Client: My target is an HNH endonuclease from Burkholderiaceae: MTFKKLSKGDLADYREKLRKEQGNRCPITGWHLTDDIVADHCHKSGMMRAALPRWVNAVLGRVENWAGRVGGGVPVPTFLRKCADYIEHYQLFPSFVFHPLHKTPEEKKEAAKKKAAKRRAAKKAEAGK

My starting design is a 63-residue minibinder: NLEELKRQYEEVAAEFDALVAESAANPDDEEALRVAYPKLTVLVYKMFDLEDKIEAEEERLAQ

Where do they meet?

Consultant: Along the target's loop residues R25 and G30 to D36, its strand residue P53, and its helical residues R54, W55, A58, V59 and R62. The binder's first helix and the following loop reach target W55, W31 and H32, while its second helix runs from target W31 across to R62. All structures and binding effects here are computed judgments of the interface, not measurements. Each round starts from the best design so far, the parent.

Client: Do R34E, Y37D and T41F together strengthen binding?

Consultant: No, predicted binding gets weaker. Binder Y37 lies against target W31, T34, P53 and W55 and hydrogen-bonds to the H32 backbone. Aspartate reaches only T34 and W55. Binder E34 brings a negative charge near target D35, and F41 loses threonine's hydrogen bond to the target's W55 backbone. Any of these could contribute.

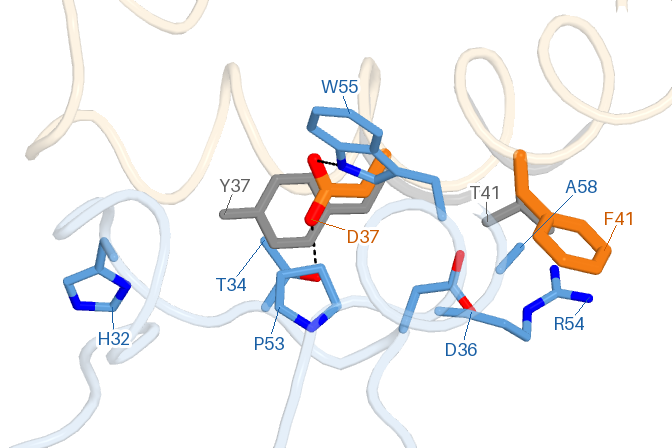
Y37D and T41F near target H32, T34, P53 and W55, with old side chains gray, new ones orange and target residues blue. Throughout, dashed lines are the polar contacts of just the one model drawn; the text goes by what most predictions agree on, which may be fewer bonds.

Client: Would an F48D variant lose grip on the target?

Consultant: No, its modelled grip stays about the same, so the parent stands. F48, in the binder's second helix, touches target A58, V59 and R62. Aspartate keeps only R62 but forms a salt bridge with it, which may offset the lost nonpolar contact.

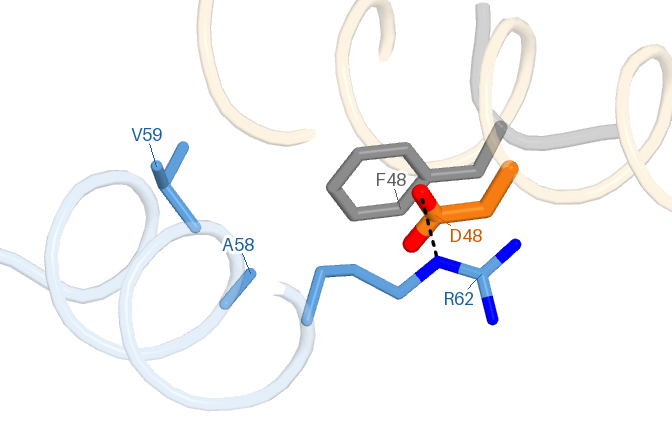
F48D beside target A58, V59 and R62.

Client: How's binding affected by A24H?

Consultant: Very negatively, in the prediction. A24, in the binder's first helix, sits against target W31, and the histidine variant cannot be placed reliably on the target. There is probably too little room for a ring where the methyl group fits.

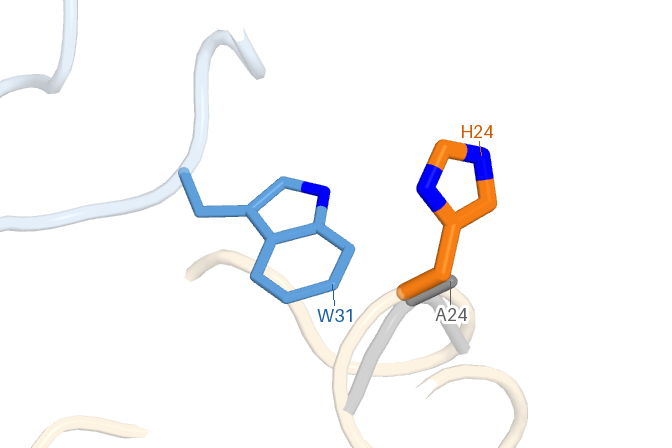
A24H beside target W31, with the variant laid onto the parent's pose.

Client: Would ordering Y37M give me a better binder than I have now?

Consultant: No, it is expected to be worse, and its position on the target is uncertain. Methionine is hydrophobic, but it lacks the flat ring and hydroxyl that likely suit tyrosine to the target's two tryptophans and H32 backbone.

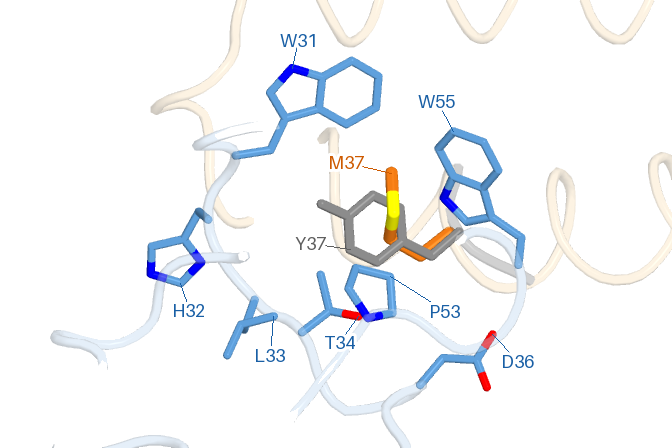
Y37M among target W31, H32, T34, P53 and W55.

Client: Does combining Y37F, Y45G and F48S strengthen binding?

Consultant: No, computed binding weakens, and no dependable arrangement emerges. The binder gives up the Y37 hydroxyl and the rings at 45 and 48, both of which touch target A58 in the parent. Glycine may also destabilize the second helix, but these effects cannot be separated.

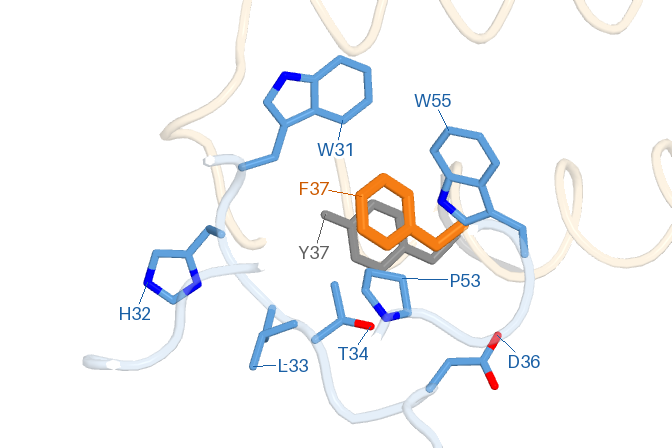
Y37F among target W31, H32, P53 and W55.

Client: If P27S were made, would it lose grip?

Consultant: No, its grip is predicted to tighten, and it becomes the parent. Like proline, serine in this binder loop touches target W31 and makes a backbone-to-backbone hydrogen bond with H32. Elsewhere, binder T41 gains packing against target W55. The loop may settle better without proline's constraint, though its unchanged contacts don't explain the gain.

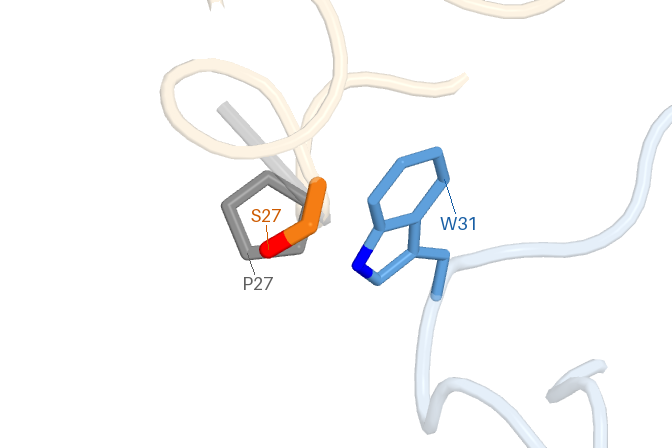
P27S beside target W31.

Client: How's binding affected by F48W?

Consultant: It isn't, really, as modelled, so F48 stays. Tryptophan meets the same target residues, A58, V59 and R62. Binder E30 gains contact with target T34, while binder E51 loses a salt bridge to R62. The larger ring seems to bring no net benefit.

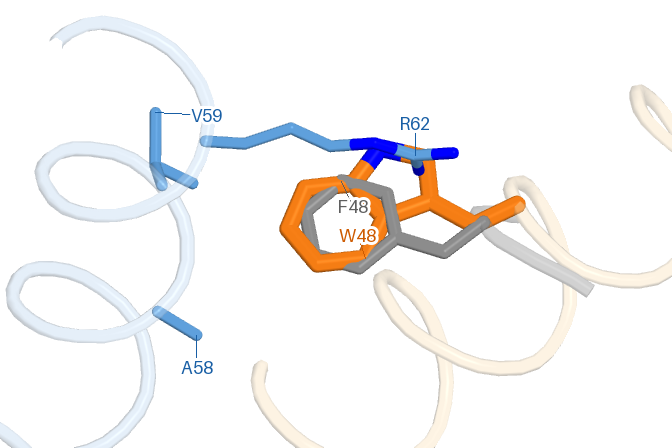
F48W beside target A58, V59 and R62.

Client: Would ordering E30D, Y37F and F48L together give me a better binder?

Consultant: No, a worse one is predicted. Binder F37 keeps the ring contacts but loses the hydrogen bond to the target's H32 backbone. Binder D30 hydrogen-bonds to H32, which glutamate simply rests against, and L48 reaches only target R62. The missing hydroxyl is a plausible cause, though this round doesn't isolate it.

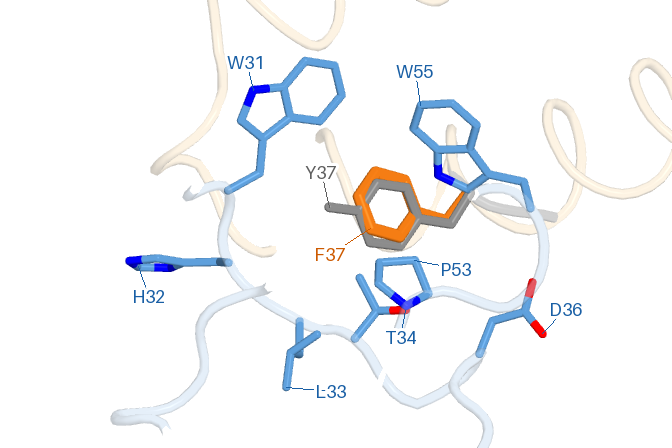
Y37F with target W31, H32, T34, P53 and W55.

Client: Do E11A, E30V and E59A strengthen binding?

Consultant: Yes, predicted binding strengthens, and all three enter the parent. Binder V30 lies against target H32, as glutamate does, while binder positions 11 and 59 make no lasting target contact before or after. A nonpolar neighbour for H32, less negative charge or alanine's preference for helices might help, but the contacts don't settle which.

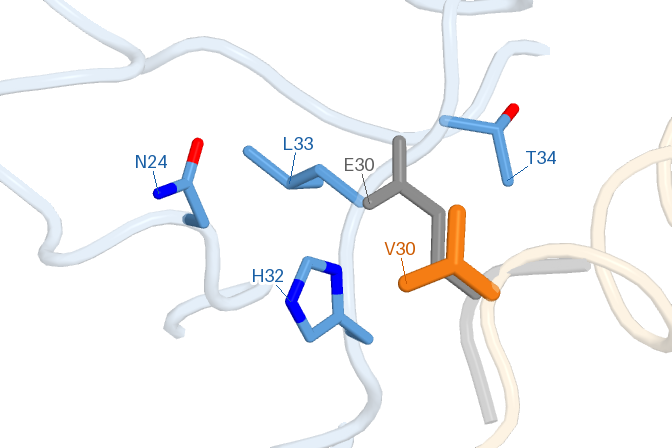
E30V near target N24, H32, L33 and T34.

Client: Would a variant with Y37E, L40F and F48L lose grip?

Consultant: Yes, its computed grip loosens greatly, leaving no trustworthy picture of the complex. Glutamate at binder position 37 would put a charge among the target's W31, P53 and W55, which is probably costly. The substitutions at 40, beside target W55, and at 48 may add to the damage.

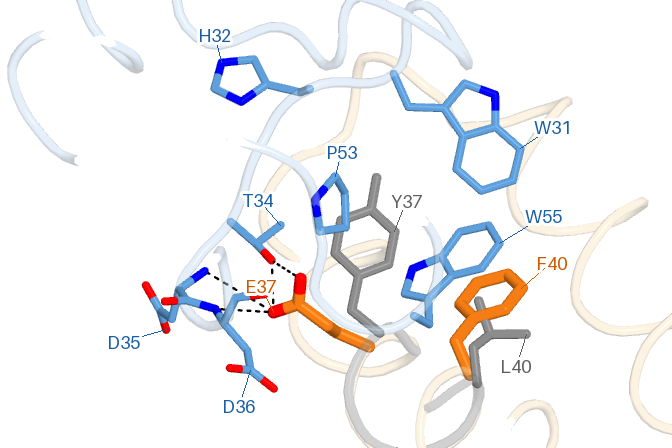
Y37E and L40F near target W31, H32, P53 and W55.

Client: How's binding affected by P38R?

Consultant: Hardly at all, by prediction, and the parent keeps proline. P38, in the binder's second helix, only grazes target D36. Arginine makes fuller contact, but no salt bridge appears despite the opposite charges, and binder V44 loses touch with target V59.

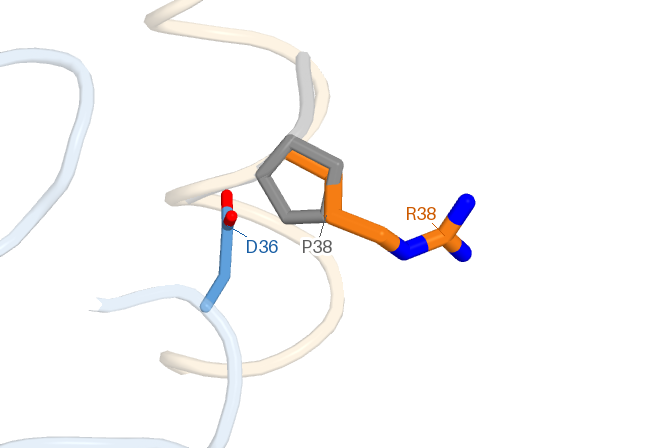
P38R beside target D36.

Client: Would ordering Y37R get me a better binder?

Consultant: No, the prediction is a far worse binder with no well-defined placement. Although target D35 and D36 are nearby, tyrosine's partners include the largely nonpolar W31, P53 and W55. A flexible, charged side chain is presumably a poor substitute there.

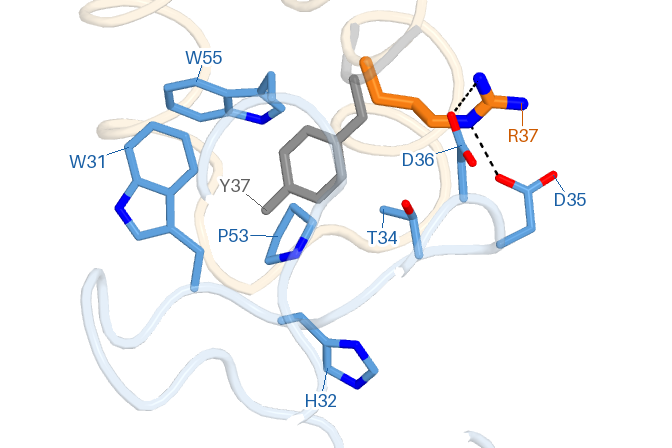
Y37R among target W31, D35, D36, P53 and W55.

Client: Does L33V strengthen binding?

Consultant: No, modelled binding gets much weaker. The binder's L33, in its second helix, rests against target H32, whereas valine touches T34 instead. Valine is shorter and branches close to the backbone, so it may fail to reach H32 and suit the helix less well. Being hydrophobic is apparently not enough here.

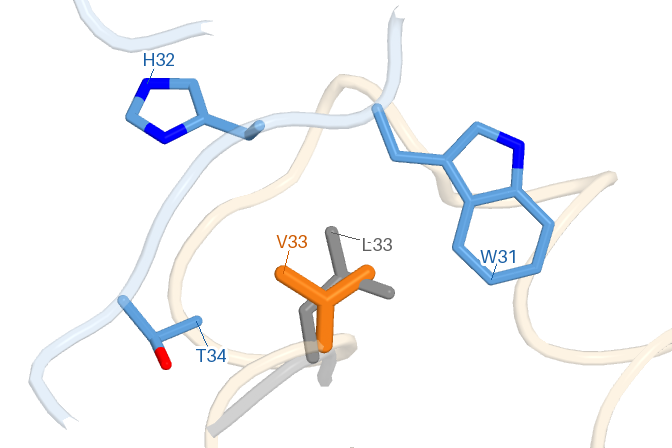
Binder substitution L33V near target W31, H32 and T34.

Client: If S27M were made, would it lose grip?

Consultant: No, a tighter grip is expected, and this becomes the parent. Methionine keeps the contact with target W31 and the backbone hydrogen bond to H32, and binder L33 now touches W31 too. The longer nonpolar side chain may help the binder close around that tryptophan.

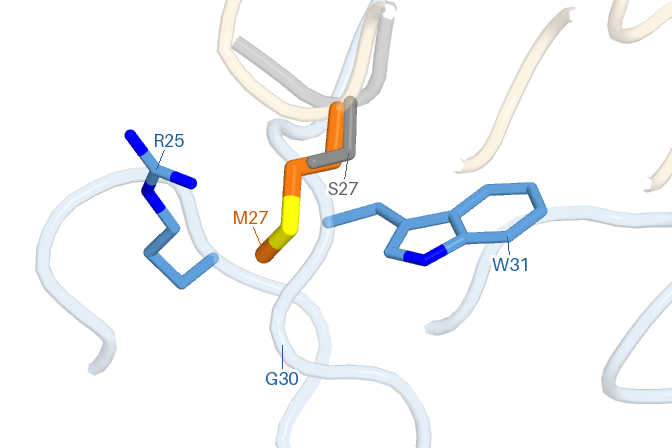
S27M near target R25, G30 and W31.

Client: How's binding affected by M27E, V30R and Y37F?

Consultant: Very negatively, as computed. Binder R30 still touches target H32 but brings a positive charge near target R19, and F37 lacks the hydrogen bond to the H32 backbone. Binder E27 adds hydrogen bonds to target R25 and W31, yet binder L33 leaves W31 and binder R34 loses a salt bridge to target D35. The blame may be shared.

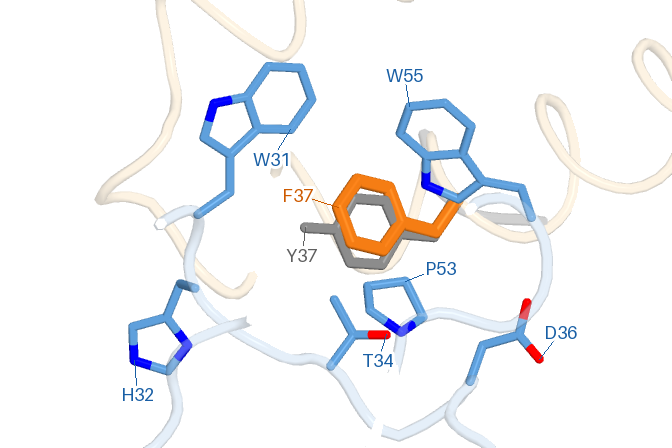
Y37F near target W31, H32, D36, P53 and W55.

Client: Would ordering F16E, D28T and V30L together give me a better binder?

Consultant: No, a much worse one, going by the prediction. F16, in the binder's first helix, leans on target W55, which glutamate scarcely reaches. T28 trades the binder loop's salt bridge with target R25 for contact with H32, and L30 meets target T34 instead of H32. The salt bridge from binder R34 to target D35 also goes. No single loss can be picked out as the cause.

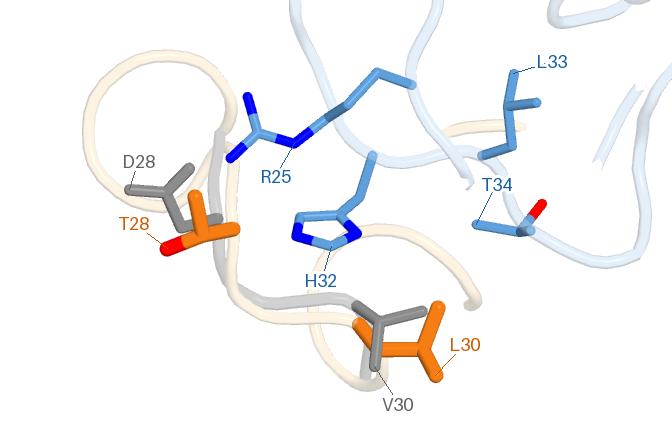
V30L and D28T near target R25, H32, L33 and T34.

Client: Do L40F, V44A and D52R strengthen binding?

Consultant: No, binding is predicted to weaken. Binder F40 reaches target W31 as well as W55, but A44 loses valine's contacts with target W55 and V59. Binder R52 replaces a salt bridge to target R62 with a like charge, and binder E51 loses its bridge too. Those losses plausibly outweigh the added ring contact.

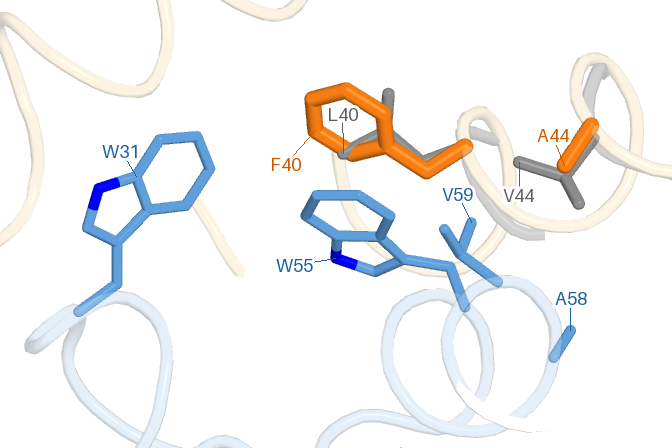
L40F and V44A near target W31, W55, A58 and V59.

Client: Which design comes out best overall?

Consultant: The parent carrying E11A, P27M, E30V and E59A, with position 27 reached by way of serine. It is predicted to bind far better than the start, and its interface is modelled with confidence.

Its sequence is: NLEELKRQYEAVAAEFDALVAESAANMDDVEALRVAYPKLTVLVYKMFDLEDKIEAEEARLAQ

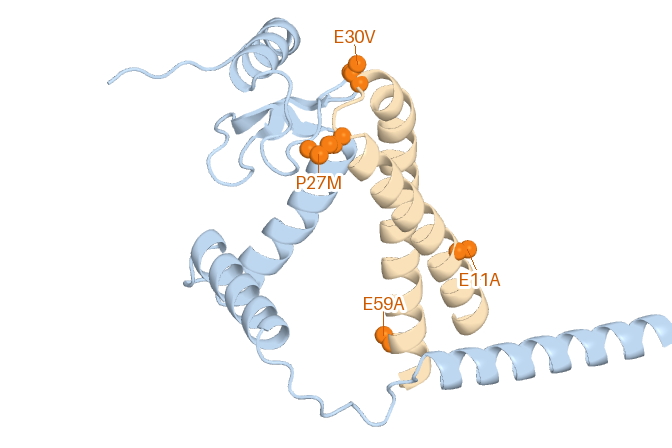
The final complex, with the target pale blue, the binder pale orange and side chains that differ from the start as orange spheres.

Client: So what does this target want from a binder?

Consultant: The predictions favor close, mostly nonpolar cover for target W31 and W55, plus hydrogen bonds to the target's backbone. Binder Y37 supplies both, and every variant replacing it fares worse, although phenylalanine appears only alongside other substitutions.

Around target W31 and H32, they favor a small alanine at binder position 24, methionine over serine or proline at 27, and leucine over valine at 33. Valine at 30 is supported only together with the alanines at 11 and 59. Binder F16, L40, T41 and V44 surround target W55, though none is varied alone.

At the edges, the favored design pairs opposite charges: binder D28 with target R25, binder R34 with target D35, and binder E51 and D52 with target R62. There is some freedom at binder position 48, which tolerates aspartate or tryptophan, and at 38, which tolerates arginine.

The predictions argue against bulk at binder position 24, a shorter branched side chain at 33 and a charge at 37. Less directly, they also discourage placing like charges beside target R19, D35 or R62.